Student: The binder here is a nanobody, and its target is the HPt domain-containing protein from Thioclava. The site is a helical surface where greasy side chains sit among arginines and small serines. How can one binder cover the grease without leaving the charged and polar groups unsatisfied? These are the sequences at the outset.

Target: MNVSANTVGGSRADFTEDEIAKLRAALHTLGNVASVCASSARLLPRFCEDQAALGICDGLSENADIVRATMEDLKAVLRLDSLQ
Starting nanobody: QVQLQESGGGLVQAGGSLRLSCAASGSISGFPIVGWYRQAPGKQRELVAAITKEGIKMYANSVKGRFTISRDNAANTVYLQMNSLKPEDTAVYYCNVEKENGPNGYIEYWGQGTQVTVSS

Tutor: The greasy part of the target is V36, L43 and F47, the positive charges are R42 and R46, and the serines are S35, S39 and S40. In the starting model, the binder's I33 in CDR1 lies against the target's R42 and L43. In CDR2, E54 hydrogen-bonds to S35 while I56 rests on V36 and M58 covers L43, L44 and F47. In CDR3, E98 forms salt bridges with R42 and R46, and Y106 lies on R42. All of this is modelled: the structures are computed, and so is every verdict on whether a mutation helps, hurts or leaves binding alone. Nothing here has been measured.

Student: Take I56F first. Position 56 is in CDR2, and phenylalanine is also greasy, but larger and aromatic. How does that mutant fare against the starting design?

Tutor: It is predicted to impair binding, so I56 stays. The isoleucine packs against the target's V36, whereas the model cannot place F56 with confidence. Perhaps the bulkier ring fits less well beside V36, but an uncertain placement is thin evidence.

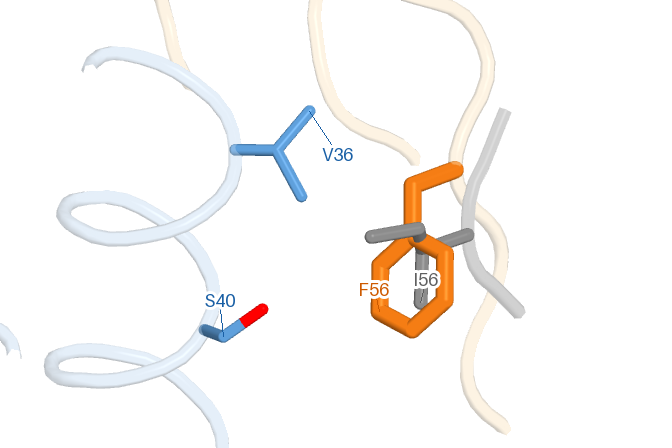
I56F in close-up, with the old side chain in gray, the new one in orange and the target's V36 and S40 in blue. Dashes in these pictures mark polar contacts in a single prediction; the text counts only contacts that most of the models share.

Student: Now P32N + N104H, one mutation in CDR1 and one in CDR3. What does the pair do?

Tutor: The pair outperforms the starting design in silico, and both mutations are carried forward. The contacts do not explain why. P32 only grazes the target's S39 and R42, and N32 has no lasting contact with the target. At 104, neither the asparagine nor the histidine touches the target steadily. Since the two arrive together, neither can be given the credit.

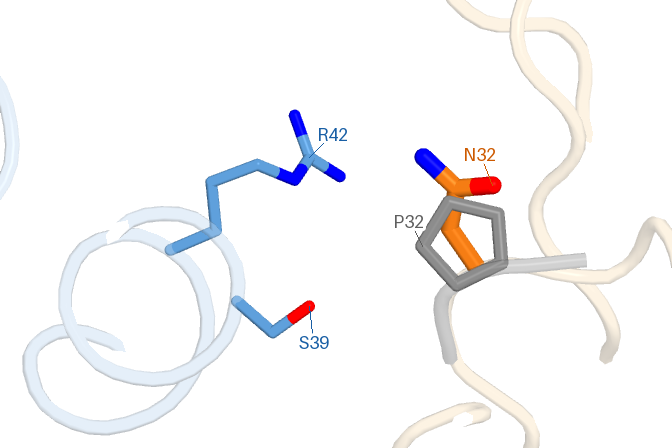
P32N in close-up, with the target's S39 and R42.

Student: What about I33Q? It puts a polar side chain at the CDR1 position that, in the best design so far, packs on the target's R42, L43 and R46.

Tutor: This mutant is inferior by the score, and I33 is kept. Q33 does find polar partners: its side chain hydrogen-bonds to the backbone of the target's S39 and to R46, and it still packs on L43. The binder's E108 even gains a salt bridge with R46. Yet the packing on R42 is gone. The likely lesson is that new hydrogen bonds do not repay the loss of a greasy side chain here.

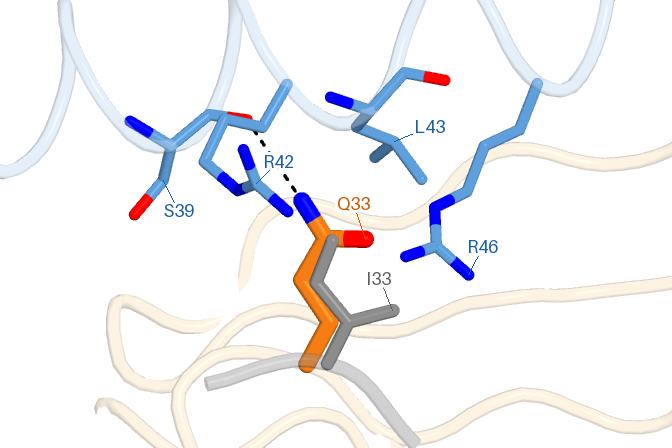
I33Q in close-up, with the target's S39, R42, L43 and R46.

Student: Suppose I56F returns on the best design so far, this time as I56F + Y106F. The second mutation simply strips the hydroxyl from the CDR3 tyrosine.

Tutor: The double mutant is predicted to bind more weakly and is set aside. F106 packs on the target's R42 just as Y106 does. At 56, the isoleucine lightly touches V36, S40 and L43, while the phenylalanine grazes only S40 and L43. I56F alone also scores poorly on the starting design, so it may be the burden here, but this pair cannot settle that.

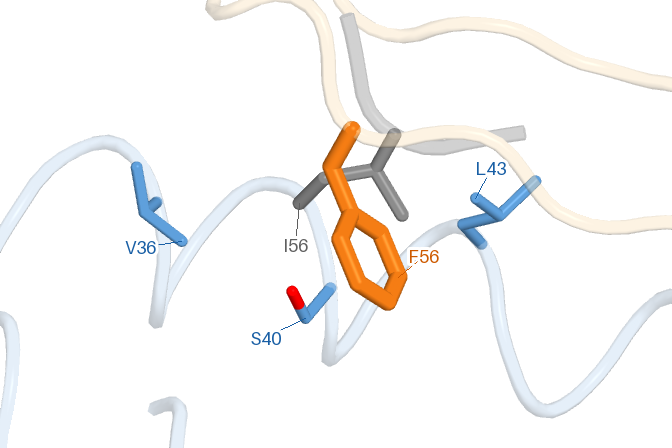
I56F from the double mutant in close-up, with the target's V36, S40 and L43.

Student: And I56G, which removes the side chain altogether?

Tutor: It is computed to be strongly unfavorable, and I56 stays. The isoleucine's light contacts with the target's V36, S40 and L43 give way to a residue the model cannot place confidently. Glycine has no side chain to offer a greasy patch, which probably accounts for much of the loss.

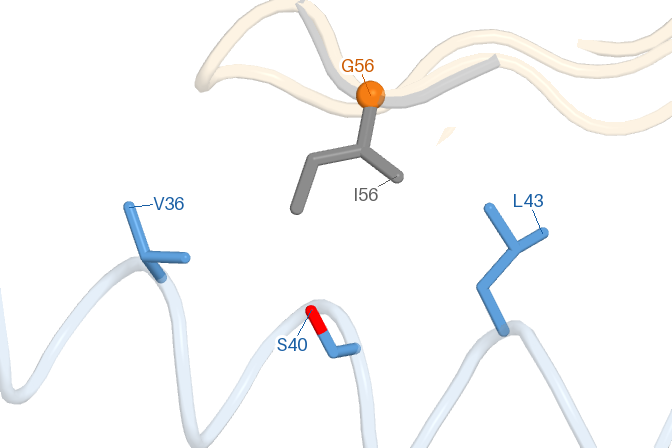
I56G in close-up, laid onto the earlier design's pose, with the target's V36, S40 and L43.

Student: Y106W keeps an aromatic at the CDR3 position that covers the target's R42, but a larger one. What happens?

Tutor: The mutant underperforms in silico, so Y106 remains. W106 still packs on R42 and reaches the target's A38 as well. Around it, the binder's I33 gains packing on S39 and Y37 gains a hydrogen bond to R46, but A50 loses its packing on F47 and E54 loses its hydrogen bond to S39. One reading is that the extra bulk shifts the neighbors, costing more than it brings.

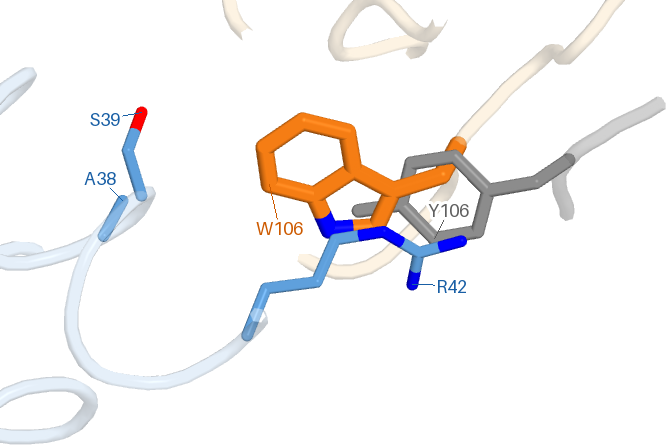
Y106W in close-up, with the target's A38, S39 and R42.

Student: Back to CDR1 with I33T. Threonine is branched like isoleucine, but smaller and partly polar.

Tutor: Predicted binding falls a long way, and I33 is retained. The isoleucine packs on the target's R42, L43 and R46; T33 has no confidently modelled position. Threonine offers less greasy surface, which is a plausible cause.

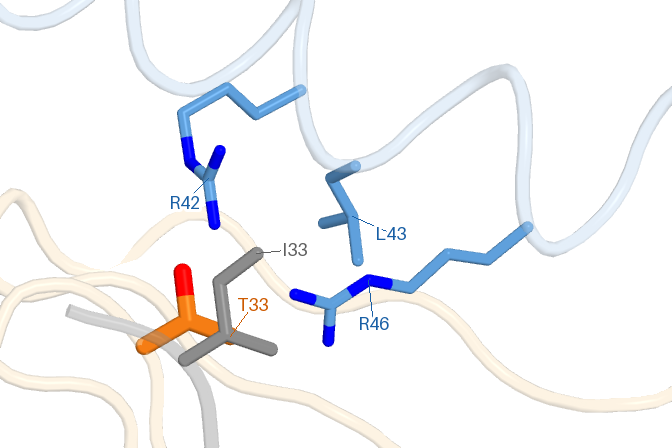
I33T in close-up, with the target's R42, L43 and R46.

Student: Then I33A, which is small but not polar?

Tutor: That is also far inferior by the score, and the best design so far is unchanged. Again the model gives no trustworthy placement for the new residue. Alanine is nonpolar, so polarity cannot be the whole story at 33. Size seems to matter too, as a methyl group can cover little of what isoleucine covers on R42, L43 and R46.

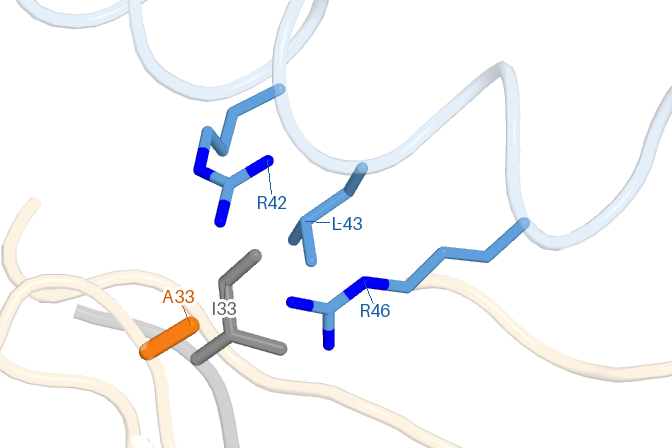
I33A in close-up, with the target's R42, L43 and R46.

Student: Next is a triple mutant, M58N + Y59T + Y106F. Two of its mutations make CDR2 smaller, and the third removes the CDR3 hydroxyl. Does it hold up?

Tutor: It is predicted to improve binding, and all three mutations join the best design so far. M58 packs on the target's L43, L44 and F47, while N58 keeps only F47. Residue 59 grazes F47 before and after, and F106 stays on R42. Meanwhile the binder's I56 now packs firmly on V36 and L43. Trimming CDR2 may let I56 settle closer, but the three mutations come together and none can be singled out.

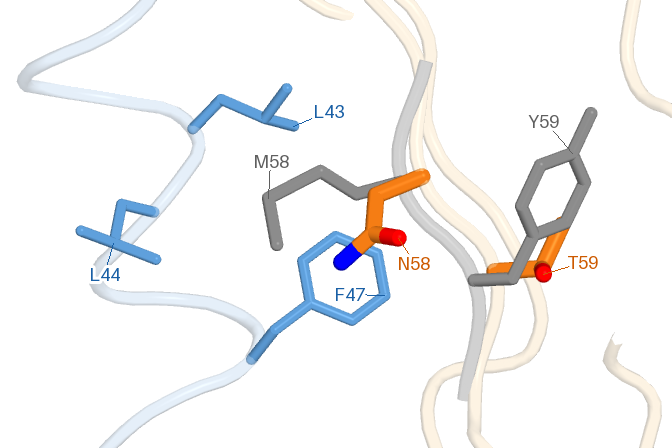
M58N and Y59T in close-up, with the target's L43, L44 and F47.

Student: With I56 now packed on both V36 and L43, what does I56F do in this new setting?

Tutor: It is computed to be unfavorable, and the isoleucine is kept. F56 still packs on the target's V36 but no longer on L43. Phenylalanine is greasy enough, so its larger, flat shape is the likelier problem.

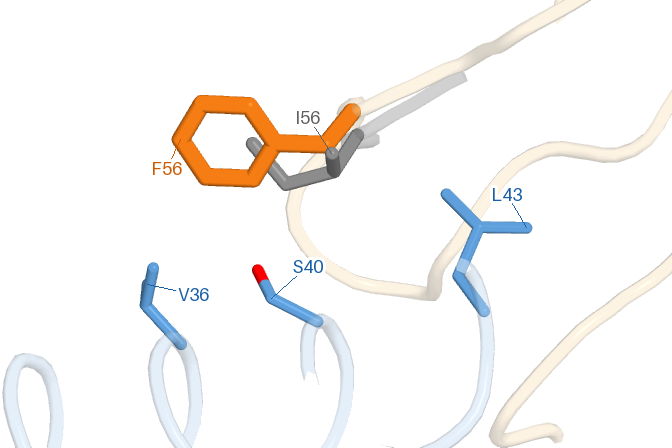
I56F on the updated design in close-up, with the target's V36, S40 and L43.

Student: Consider E54S. In the best design so far, E54 of CDR2 hydrogen-bonds to the target's S35 and S39 and packs on S35 and V36. Serine is polar too, only shorter and uncharged.

Tutor: The mutant is predicted to bind much more weakly, so E54 stays. S54 has no confident placement in the model. Serine can hydrogen-bond in principle, but it is probably too short to replace what glutamate does here.

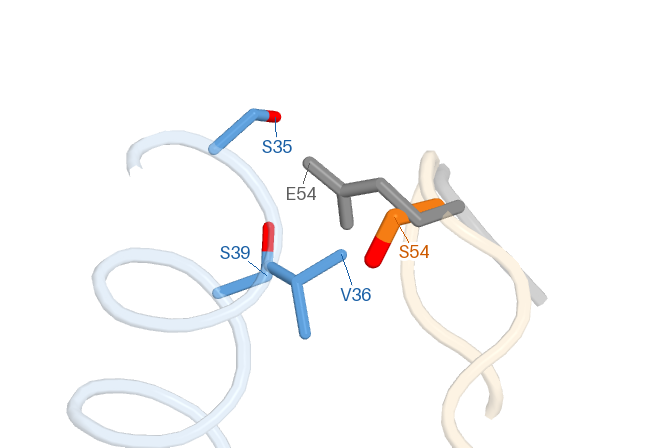
E54S in close-up, with the target's S35, V36 and S39.

Student: T52N + I56W changes two CDR2 positions at once. T52 packs on the target's S39 and L43, and I56 on V36 and L43.

Tutor: The pair is far inferior by the score and is not carried forward. Neither N52 nor W56 is placed with confidence, so the contacts say little about the cause. The tryptophan may simply be too big for a spot that isoleucine fills, but the blame cannot be divided between the two.

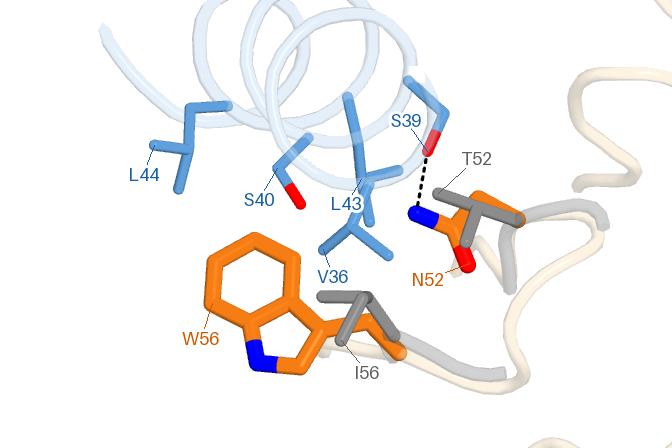
T52N and I56W in close-up, with the target's V36, S39, S40, L43 and L44.

Student: E54A removes the charge and the hydrogen-bonding group together. How much does that matter?

Tutor: A great deal, by the prediction: this mutant badly underperforms, and E54 is retained. A54 still packs on the target's V36, but both hydrogen bonds, to S35 and S39, are gone. The binder's I56 also loses its packing on L43. Alanine has nothing polar in its side chain to offer the serines, which fits the drop.

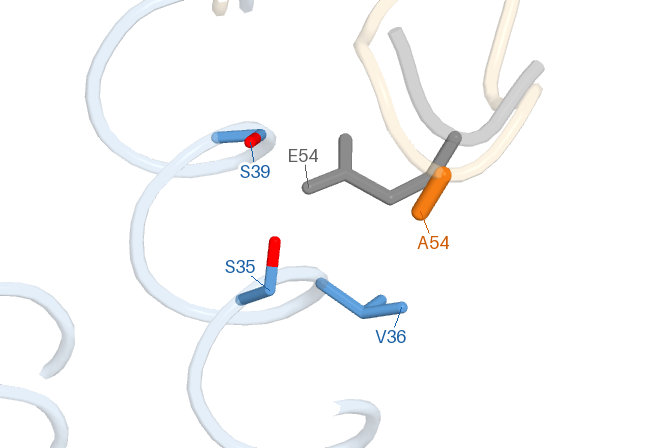
E54A in close-up, with the target's S35, V36 and S39.

Student: Now G105R in CDR3, where glycine has no steady contact with the target. Does a long, positive side chain change anything?

Tutor: It outperforms the best design so far in silico, and R105 is carried forward. The arginine itself makes no steady contact with the target. Its neighbor H104, however, now hydrogen-bonds to the target's D65 and packs on it. The benefit may therefore be indirect, though the contacts do not show how R105 would bring it about.

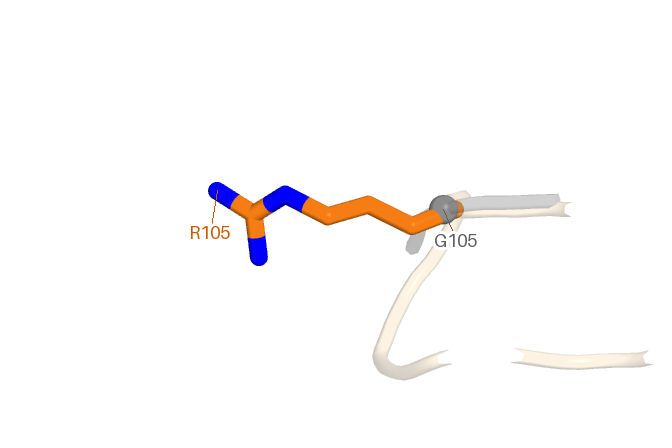
G105R in close-up, with no target residue near enough to be drawn.

Student: N32I + F106A moves grease from CDR3 to CDR1. Can I32 stand in for the ring at 106?

Tutor: Apparently not, as the double mutant is predicted to bind far more weakly and is dropped. I32 does pack on the target's R42, which N32 only grazes, but A106 now barely reaches that arginine. The binder's I33 also loses L43, and H104 loses its packing on D65. Alanine is probably too small to cover R42, although the pair does not isolate that effect.

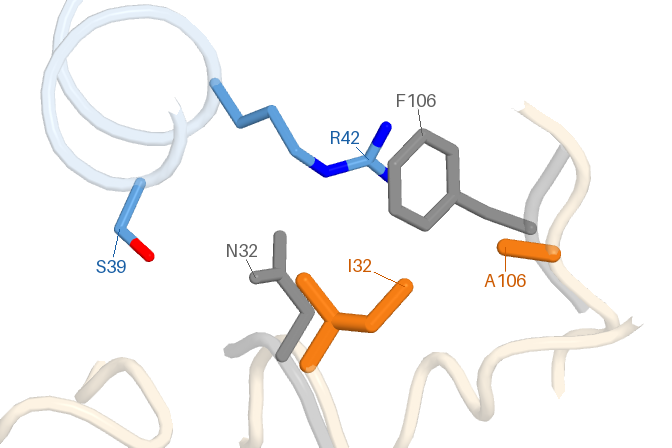
N32I and F106A in close-up, with the target's S39 and R42.

Student: F106Q tests the same CDR3 position alone, with a side chain that is polar and not aromatic.

Tutor: It is computed to be highly unfavorable, and F106 stays. Q106 has no steady contact with the target. The binder's E98 loses its salt bridge with R42, and H104 loses both its hydrogen bond to D65 and its packing there. An aromatic ring on R42 seems to help hold this part of the interface together.

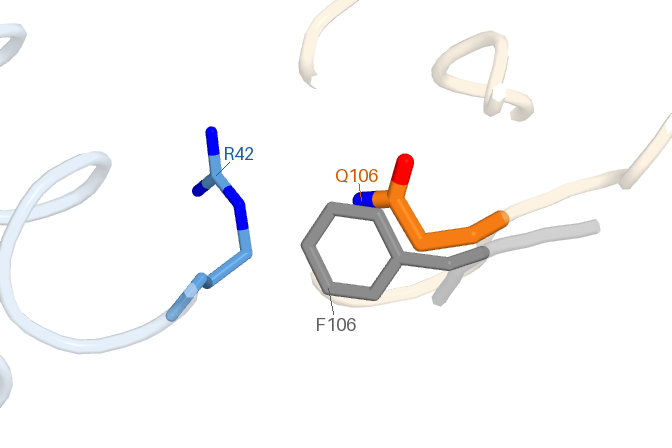
F106Q in close-up, with the target's R42.

Student: What if E54 becomes a large aromatic that still carries a hydroxyl, as in E54Y?

Tutor: The mutant is inferior by the score, though the deficit is not as marked as those computed for serine and alanine against an earlier best design. Glutamate is kept. Y54 still packs on the target's S35 and V36, but the hydrogen bonds to S35 and S39 disappear. Packing alone does not seem to be enough at this position.

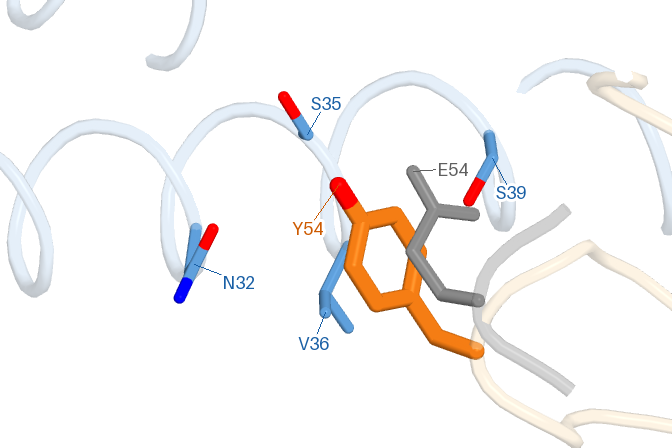
E54Y in close-up, with the target's N32, S35, V36 and S39.

Student: And T52I + T59Y + H104G? It adds bulk to CDR2 and takes away the CDR3 histidine.

Tutor: Predicted binding is much weaker, and none of the three is adopted. I52 packs on the target's S39, S40 and L43, one residue more than T52, while Y59 grazes F47 as T59 does. G104 loses the contact with D65. The binder's E54 gives up its hydrogen bond and packing on S35, and I33 leaves R46. New contacts, including a hydrogen bond from the binder's N32 to S35 and one from Y37 to R46, do not make up for this. Losing H104 may matter, but the mutations are not separated.

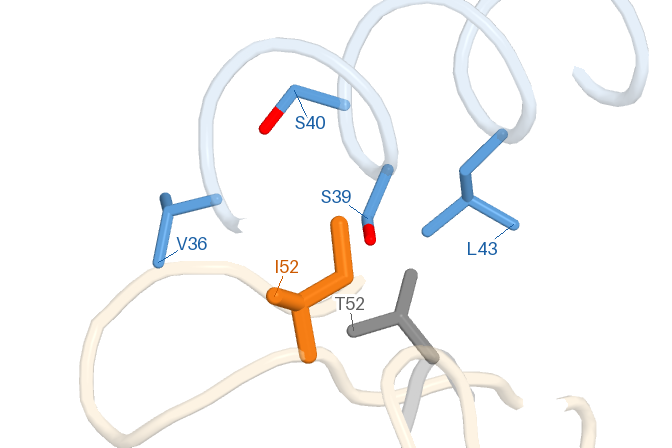
T52I from the triple mutant in close-up, with the target's V36, S39, S40 and L43.

Student: Which design stands at the end?

Tutor: The one completed by G105R. It carries P32N, M58N, Y59T, N104H, G105R and Y106F, and is predicted to bind much more tightly than the starting design. Its modelled interface is only moderately confident.

Final nanobody: QVQLQESGGGLVQAGGSLRLSCAASGSISGFNIVGWYRQAPGKQRELVAAITKEGIKNTANSVKGRFTISRDNAANTVYLQMNSLKPEDTAVYYCNVEKENGPHRFIEYWGQGTQVTVSS

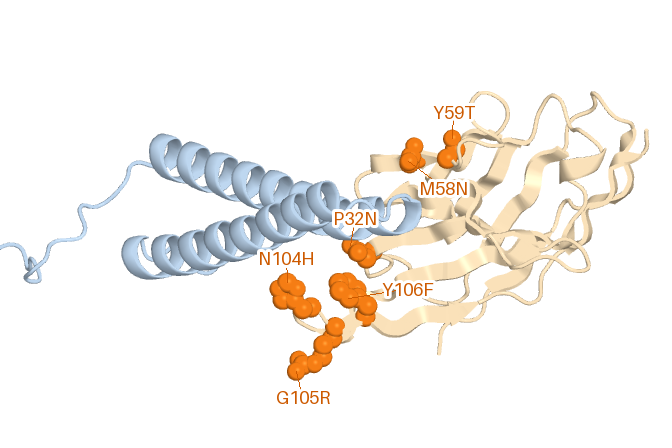
The whole final complex, with the target in pale blue, the binder in pale orange and the side chains that differ from the start as orange spheres.

Student: So what does this target want from a binder?

Tutor: The predictions favor a medium-sized, branched, greasy side chain at 33 and at 56. Isoleucine at 33 covers the target's R42, L43 and R46, and glutamine, threonine and alanine all score worse. Isoleucine at 56 suits V36 and L43; phenylalanine and glycine score worse, as does tryptophan, though that was tried only alongside T52N.

Position 54 calls for glutamate, which both hydrogen-bonds to S35 and S39 and packs beside V36. Serine, alanine and tyrosine each fall short. Position 106 favors a single aromatic ring on R42: tryptophan scores worse and glutamine far worse, as does alanine in a pair. Phenylalanine is in the final design, but its edge over tyrosine is never isolated.

Other points are more tentative. H104 appears useful where it meets the acidic D65, and R105 helps without touching the target. N58 came in with two other mutations, so its own value is unknown. E98 sits well between R42 and R46 by charge, but it was never varied. What to avoid is clearer: shaving down I33, swapping E54 for a side chain that loses the serines, crowding position 56, and uncovering R42.